# Engineering a nanobody against an LpdD-like protein

The target is an LpdD-like chaperone-like domain-containing protein from Eubacteriales.

Target sequence: MEWMVTVREKAAGTALEVSAALVGKDVLLCVQGGASHLGCVVQSLPRPSLSGDGTISATSSVLNCLGHKDETICRRIAEQVCAALGRAVICVGGFHVDGITENEIREVIAVSDQVGIRLARELAGRV

Starting nanobody, numbered sequentially along the chain: EVQLLESGGGEVQPGGSLRLSCAASGSPVHKYVMSWYRQAPGKQREWVSTIFLNGVTDYAESVKGRFTISRDNAKNTLYLQMSSLRAEDTAVYYCAREPLGDSPDGDESTYWGQGTLVTVKP

The predicted pose of the binder on its target:
């Protein structure tokens, strides 16, 4: 298996990097940034949106590694890709920057959402 | 059979607006990733905009802030609202249903409409 797509964006003074591969119909994602590590595993499954507007949303299950709290970034990216494409997603990895500020956290979250959209487009568009 | 039919193209002055429509049949637009592409004479086809299953939209940098993609599930129609048009926007615009990797229907290619011409006069 080789990564099909890698998206890299600057956030919190470092790179948020997400690689994607297809496993049949499913999407495998690996998140890295700052001090690279495996902080969590997120499985996201598509479902009809609770708003009832005909859109697709995601339902996630999270396995955190011992002592890690990285699920926010991995979950956001996994849910974005899952809901955008209507495909099951497994996302592993994490993002960590020592002494991260509140403004930098908001930046990482916004960048994560942008990365998720770009991954979804690259995967759907057959890069 | 999936069919995509674009309409709404025409001639417009710089700074003007147009709304393109893509009427779909055989495939609900909200169940697939839908995109607009364009091709100017002598150029490669380029991506313009995408709307995803969750309603999220994305745009090429050259059109961001000027173009808006949307869909109407009841009419099974995709739209591209274009404003602040420039000469470089002159192209044939194509509606597309994007593949999703291993397609459940066995078709892994993009479905294309026939295109609608937009001409922005110099």
């Amino acid at each position: 298996m080789e990564w099909m797509v890698t998206v890299r964006e600057k956030a919190a003074g470092t790179a948020l990097e997400v690689s994607a591969a297809l496993v049949g119909k499913d999407v495998l994602l690996c998140v890295q940034g700052g001090a690279s590590h495996l902080g969590c595993v997120v499985q996201s499954l598509p479902r009809p949106s609770l708003s009832g507007d005909g859109t697709i949303s995601a339902t996630s299950s999270v396995l955190n590694c011992l002592g890690h709290k990285d699920e926010t970034i991995c979950r956001r990216i996994a849910e974005q890709v899952c809901a955008a494409l209507g495909r099951a997603v497994i996302c592993v990895g994490g993002f960590h920057v020592d002494g991260i500020t509140e403004n930098e956290i908001r930046e990482v979250i916004a960048v994560s959402d942008q990365v998720g959209i770009r991954l979804a487009r690259e995967l759907a568009g057959r890069v | 059979e999936v069919q995509l039919l674009e309409s709404g193209g025409g001639e417009v002055q710089p700074g003007g607006s147009l709304r393109l429509s893509c009427a779909a049949s055989g495939s609900p637009v909200h169940k697939y990733v839908m995109s607009w592409y364009r091709q100017a004479p002598g150029k490669q086809r380029e991506w313009v905009s995408t709307i995803f299953l969750n309603g999220v939209t994305d745009y090429a940098e050259s059109v961001k802030g000027r173009f808006t993609i949307s869909r109407d599930n009841a009419k099974n129609t995709l739209y591209l609202q274009m404003s602040s048009l420039r000469a470089e926007d002159t192209a044939v615009y194509y509606c597309a249903r994007e593949p999703l990797g291993d397609s459940p229907d066995g078709d892994e290619s993009t479905y294309w409409g026939q295109g609608t011409l937009v001409t922005v006069k110099p």

All structures and binding effects described here come from computation, not from measurement.

## 1. Val56Tyr

Val56, in the binder's second complementarity-determining region (CDR2), rests against target Ile117. Replacing it with tyrosine is predicted to diminish binding, so the starting design remains the parent. The ring keeps the Ile117 contact and reaches target Gln80, while binder Asp102 gains a salt bridge to target Arg87. These added contacts do not explain the decline.

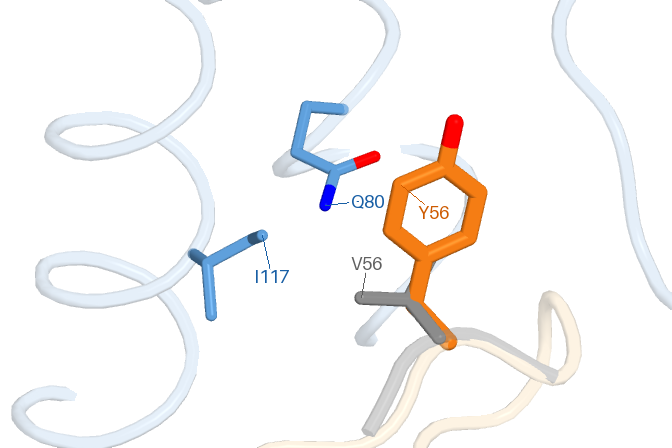
Val56Tyr beside target Gln80 and Ile117, with the old side chain gray, the new one orange and target residues blue. The close-ups each come from a single predicted structure, whose polar contacts are dashed; the text goes by what most predictions agree on, which may be fewer bonds.

## 2. Leu100Asp

In CDR3, Leu100 lies against target Leu85 and Arg87 and makes a backbone hydrogen bond to the latter. The aspartate mutant ranks about level with the parent and is not kept. Asp100 only grazes target Arg87 and Val127, which suggests that the leucine's contacts contribute little in this version of the loop.

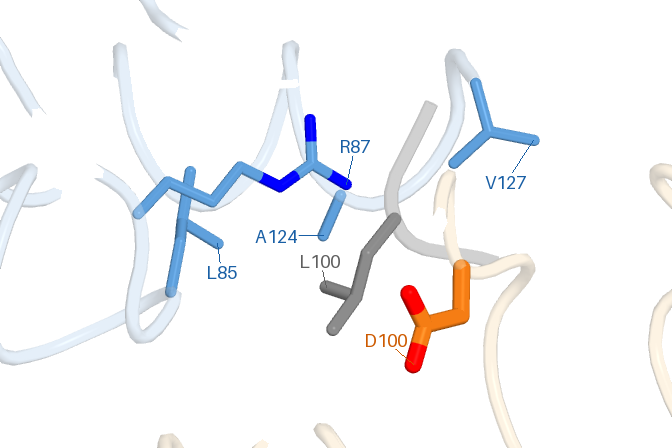
Leu100Asp with target Leu85, Arg87, Ala124 and Val127.

## 3. Phe52Val/Glu98Val/Pro99Glu

Phe52 of CDR2 covers the target's helical residues Ala84, Leu85, Ala120 and Arg121, while Glu98 and Pro99 of CDR3 brush target Ala124. The triple substitution is computed to be unfavorable and is discarded. No reliable binding geometry emerges. Valine may be too small to cover this largely nonpolar patch, but its effect cannot be separated from the CDR3 changes.

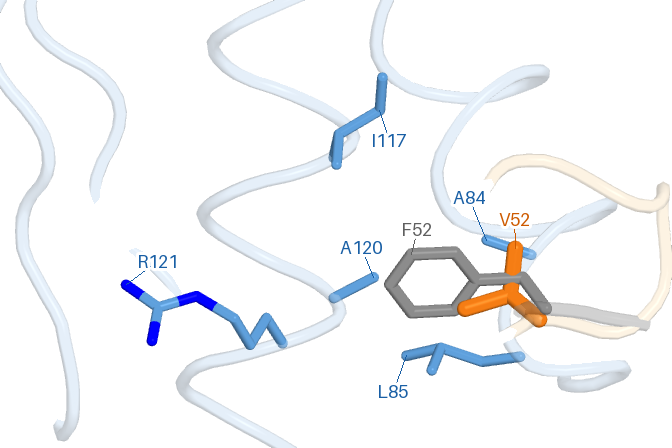
Phe52Val with target Ala84, Leu85, Ile117, Ala120 and Arg121.

## 4. Pro104Asp

Pro104 of CDR3 makes only marginal contact with target Lys25. Aspartate leaves predicted binding essentially unchanged, and the parent stays. The new residue finds no lasting partner on the target, so a nearby lysine is evidently no guarantee of a salt bridge.

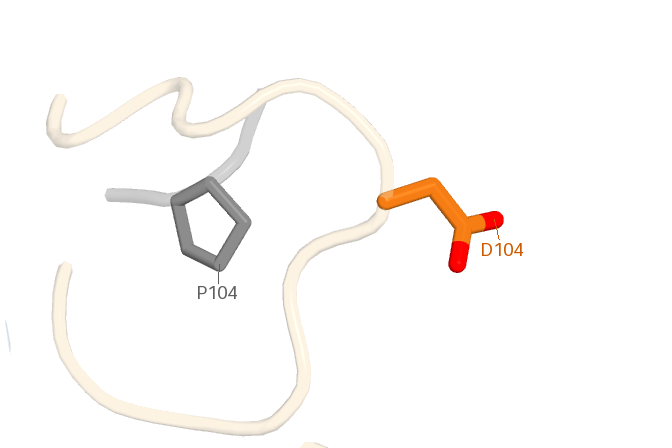
Pro104Asp, with the old binder laid onto the new pose and no target residue close enough to draw.

## 5. Phe52Ile/Asn54Met

This mutant changes both Phe52, on the target's helical patch, and its CDR2 neighbor Asn54. The asparagine hydrogen-bonds to target Gln80, pairs its backbone with that of Ala83, and sits against Ala83 and Ala84. The mutant is predicted to bind far more weakly and is dropped. It cannot be placed on the target with confidence. Losing the flat aromatic ring, the hydrogen-bonding amide or both could be responsible.

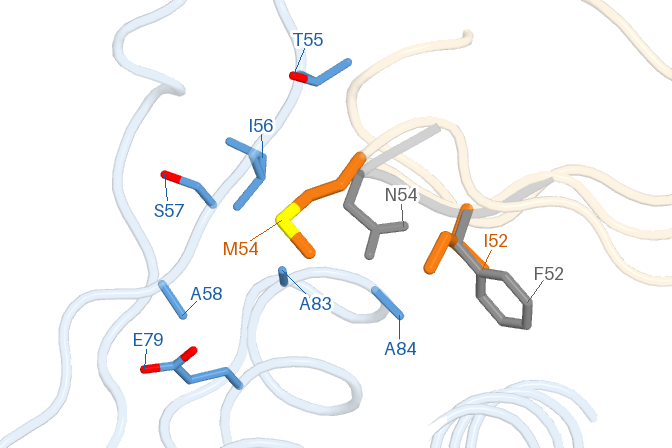
Asn54Met and Phe52Ile laid onto the parent's pose, near target residues including Ile56, Glu79, Ala83 and Ala84.

## 6. Phe52Trp/Leu53Phe/Gly101Trp

Here Phe52 is enlarged along with Leu53 of CDR2 and Gly101 of CDR3. Leu53 nestles against target Ile56, Ala84 and Leu85, with main-chain hydrogen bonds to Ile56 and Ala84, whereas Gly101 just reaches target Leu22. The combination ranks far lower and is rejected. Its binding geometry is uncertain. Crowding by the larger side chains is plausible, although no single substitution can be blamed.

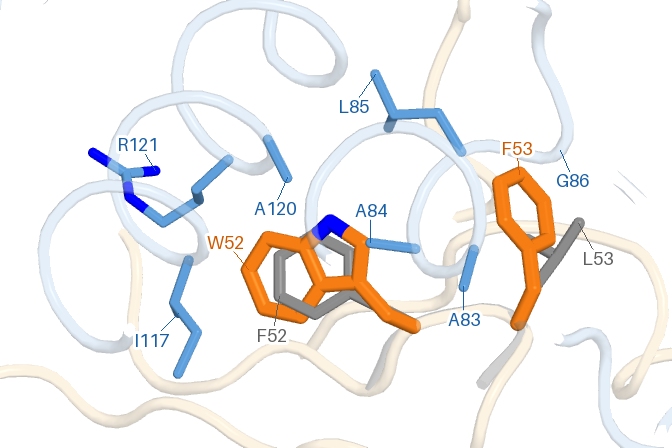
Leu53Phe and Phe52Trp laid onto the parent's pose, near target residues including Ala84, Leu85, Ala120 and Arg121.

## 7. Leu53Arg

Binder Leu53, which contacts target Ile56, Ala84 and Leu85, now changes alone. Arginine is predicted to diminish binding, so leucine stays. Arg53 holds no consistent contact, the nanobody shifts, and binder Asn54 loses its hydrogen bond to target Gln80. A long, charged side chain probably suits this nonpolar site poorly and unsettles the neighboring part of CDR2.

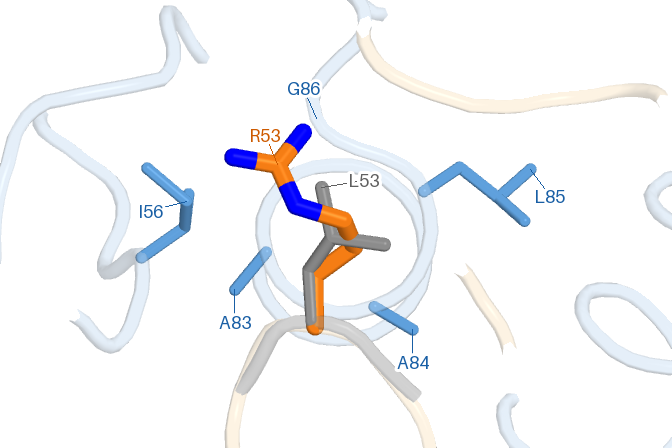
Leu53Arg with target Ile56, Ala83, Ala84, Leu85 and Gly86.

## 8. Pro99Gly

Pro99 of CDR3 lightly touches target Ala124. With glycine in its place, the nanobody is predicted to bind more tightly, and this mutant becomes the parent. Gly99 makes the same faint contact, so the contacts do not account for the gain. One possibility is that removing proline's backbone constraint lets the loop settle more comfortably.

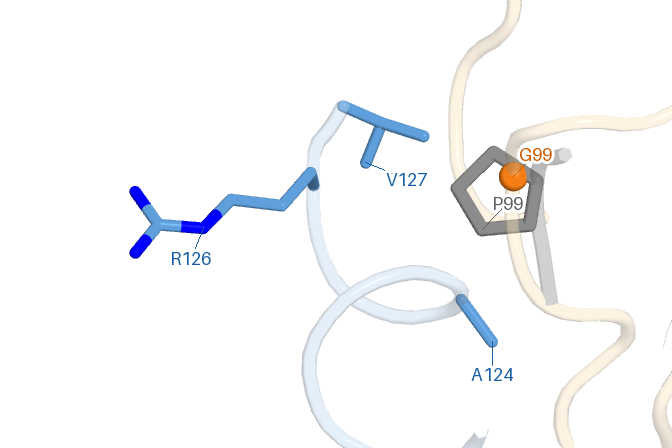
Pro99Gly with target Ala124, Arg126 and Val127.

## 9. His30Tyr/Asp102Gly/Ser103Asp

His30 of CDR1 skims target Gly54. In CDR3, Asp102 has slight contact with target Arg87, and Ser103 has no regular partner. Together the substitutions are computed to be favorable, and all three pass into the parent.

Gly102 forms a main-chain hydrogen bond with target Leu85, and its backbone also bonds to Arg87. Tyr30 and Asp103 only brush target Gly54 and Arg87, respectively. Elsewhere, binder Pro104 gains a backbone hydrogen bond to target Lys25, while binder Asp58 loses a salt bridge with target Arg121. Glycine may let the loop approach more closely, though this mutant does not isolate its effect.

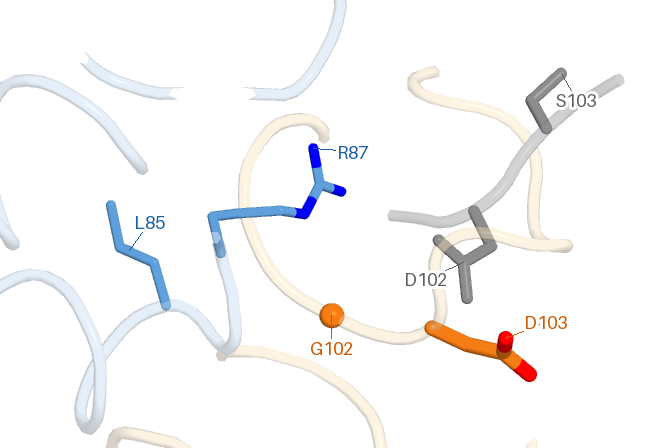
Asp102Gly and Ser103Asp near target Leu85 and Arg87, with the old binder laid onto the new pose.

## 10. Asn54Tyr

Asn54 of CDR2 lies against target Ala83 and Ala84, hydrogen-bonding to Gln80 and the Ala83 backbone. The tyrosine mutant ranks lower than the parent and is set aside. Tyr54 preserves these interactions and adds packing against Gln80, so the contacts offer no clear explanation. The compact amide may simply fit with less strain.

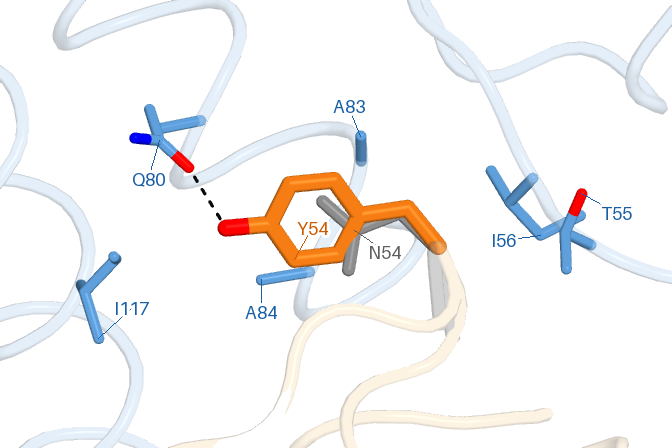
Asn54Tyr with target Thr55, Ile56, Gln80, Ala83, Ala84 and Ile117.

## 11. Gly101Met/Gly102Tyr

In the parent's CDR3, Gly101 grazes target Leu85 and Arg87, and Gly102 hydrogen-bonds to both through its backbone. Giving these positions large side chains is predicted to weaken binding, and the parent is retained.

Met101 contacts target Val5 and Leu123, pairing with the Leu123 backbone, while Tyr102 meets target Met4 and Leu22. Other gains include the salt bridge between binder Asp58 and target Arg121. However, the hydrogen bonds of binder positions 102 and 104 disappear, and Leu100 loses contact with target Leu22 and Leu123. The added bulk seems to push the loop into a less useful arrangement.

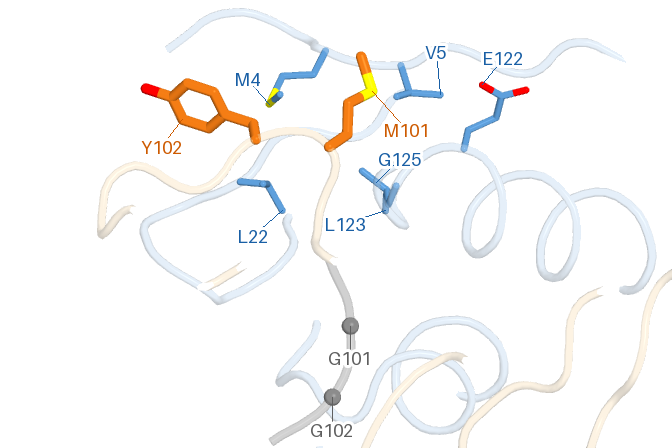
Gly101Met and Gly102Tyr near target Met4, Val5, Leu22 and Leu123, with the old binder laid onto the new pose.

## 12. Gly101Pro/Ser109Pro

Proline replaces two CDR3 residues: Gly101, at the fringe of target Leu85 and Arg87, and Ser109, which has no persistent contact. The pair is predicted to boost binding and is carried forward.

Pro101 fits against target Met4, Leu22 and Arg126 and makes a backbone hydrogen bond to Arg87, whereas Pro109 only skims target Val127. Binder Glu98 now rests on target Gly125, binder Gly99 pairs with the Gly125 backbone, and framework Asn73 hydrogen-bonds to the backbone of target Asp53. In exchange, binder Leu100 leaves target Leu22 and Leu123, and Gly102 loses its bond to target Leu85. Compact nonpolar packing and a stiffer loop could both help, but each proline's share is unknown.

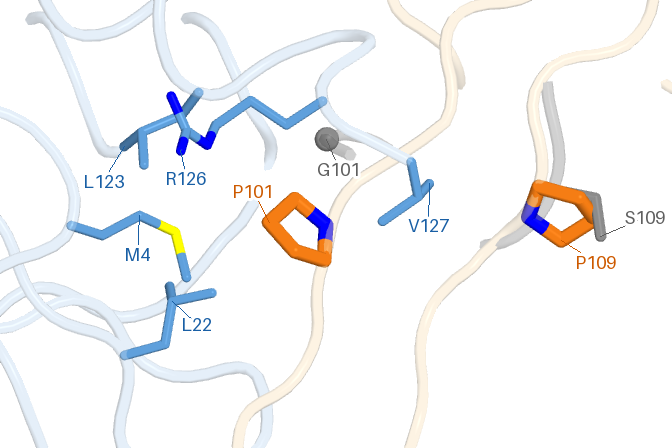
Gly101Pro and Ser109Pro near target Met4, Leu22, Leu123, Arg126 and Val127, with the old binder laid onto the new pose.

## 13. Thr110Ile

Thr110, late in CDR3, makes glancing contact with target Gly125 and Val127. Isoleucine is computed to be unfavorable and is not adopted. Ile110 does not stay in touch with the target. Binder Glu98 and Gly99 lose their hold on target Gly125, and binder Asp103 loses a main-chain hydrogen bond with target Gly24. Threonine may therefore support the shape of the loop despite contributing little direct contact.

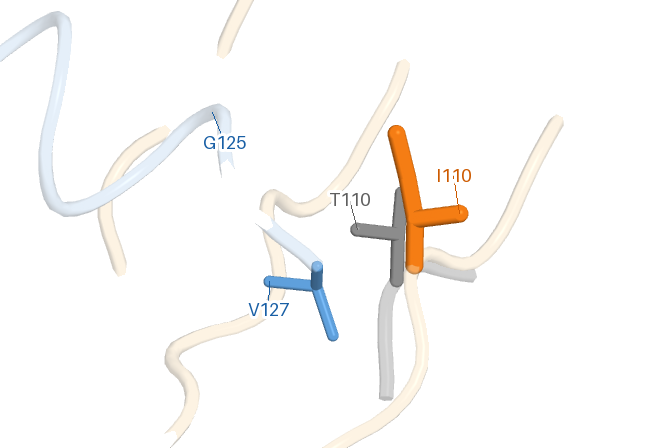
Thr110Ile with target Gly125 and Val127.

## 14. Gly106Pro

Gly106 of CDR3 lies just within reach of target Lys25. The proline mutant is predicted to bind more weakly, leaving the parent in place. Pro106 has no stable target partner, and the salt bridge from binder Glu108 to Lys25 is lost. Positioning that glutamate may require a backbone conformation that glycine permits and proline does not.

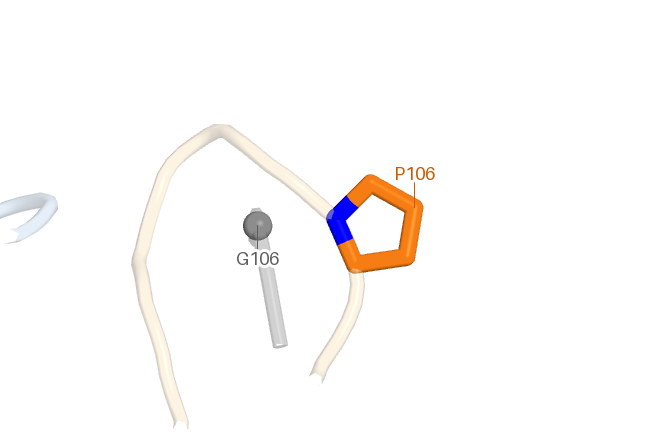
Gly106Pro, with no target residue near enough to be drawn.

## 15. Val33Met/Pro101Ile

Val33 of CDR1 rests on target Ala124, while Pro101 contacts target Met4, Leu22 and Arg126 and bonds to Arg87. This mutant ranks far below the parent, and neither substitution is kept.

Met33 adds contact with target Leu85, and Ile101 trades the proline's partners for packing and a main-chain bond with target Leu123. New interactions appear, including a salt bridge from binder Asp107 to target Lys25. Yet binder Glu98, Leu100 and Asp103 lose their links to target Gly125, Ala124 and Gly24, respectively. Rearrangement of CDR3 is a likely cost, and either substitution could contribute.

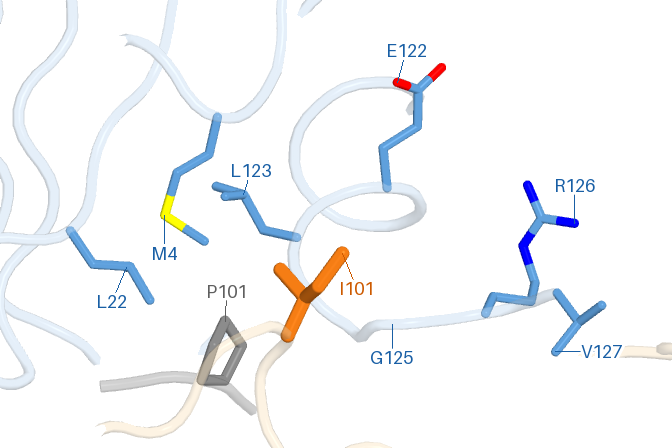
Pro101Ile with target residues including Met4, Leu22, Leu123 and Arg126.

## 16. Gly102Asp

In the current parent, Gly102 only brushes target Leu22 and Gly24. Restoring the original aspartate is predicted to diminish binding greatly, so glycine stays. Asp102 lies against target Met4, and binder Asp107 and Glu108 gain contacts with target Lys25. Meanwhile binder Leu100 leaves target Leu85 and Ala124, and Asp103 loses its backbone bond with target Gly24. A side chain at 102 probably disturbs the seating of the loop, a reading consistent with mutants 9 and 11.

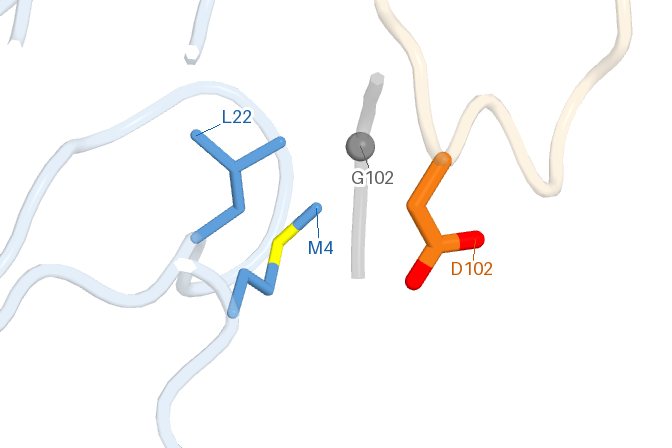
Gly102Asp near target Met4 and Leu22, with the old binder laid onto the new pose.

## The resulting design

The best design is mutant 12, which carries His30Tyr/Pro99Gly/Gly101Pro/Asp102Gly/Ser103Asp/Ser109Pro. It ranks far higher than the starting nanobody, and its interface is predicted with confidence.

Final sequence: EVQLLESGGGEVQPGGSLRLSCAASGSPVYKYVMSWYRQAPGKQREWVSTIFLNGVTDYAESVKGRFTISRDNAKNTLYLQMSSLRAEDTAVYYCAREGLPGDPDGDEPTYWGQGTLVTVKP

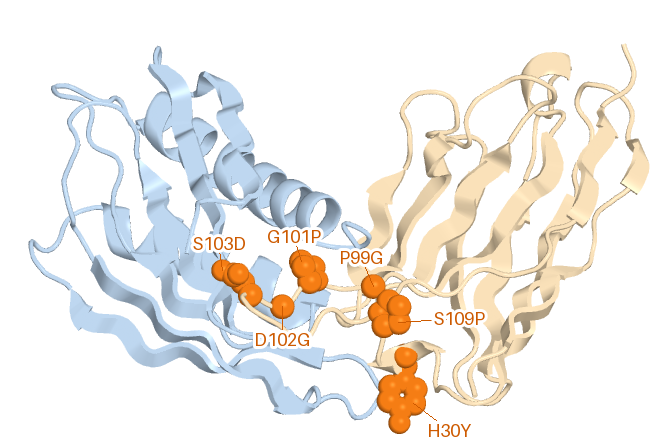
The whole final complex, with the target pale blue, the binder pale orange and side chains that differ from the start as orange spheres.

## What this target wants from a binder

Against the target's helices, the predictions favor the original CDR2. Aromatic Phe52 covers target Ala84, Leu85, Ala120 and Arg121, aliphatic Leu53 meets target Ile56, compact polar Asn54 bonds to target Gln80, and small nonpolar Val56 touches target Ile117. Arginine at binder position 53 and tyrosine at 54 or 56 are each disfavored. Every mutant lacking Phe52 also ranks lower, although each carries other substitutions.

In CDR3, the predictions appear to reward backbone shape. They favor glycine at 99, 102 and 106, threonine at 110, and prolines at 101 and 109, tested as a pair. In this loop, Pro101 lies against target Met4, Leu22 and Arg126, Gly99 and Asp103 bond to the target backbone at Gly125 and Gly24, and acidic Glu108 pairs with target Lys25 and Arg87. The changes to avoid are a side chain at 102, proline at 106, isoleucine at 110 and, less certainly, bulky residues at 101. Added contacts alone do not ensure tighter predicted binding, particularly when they displace the rest of the loop.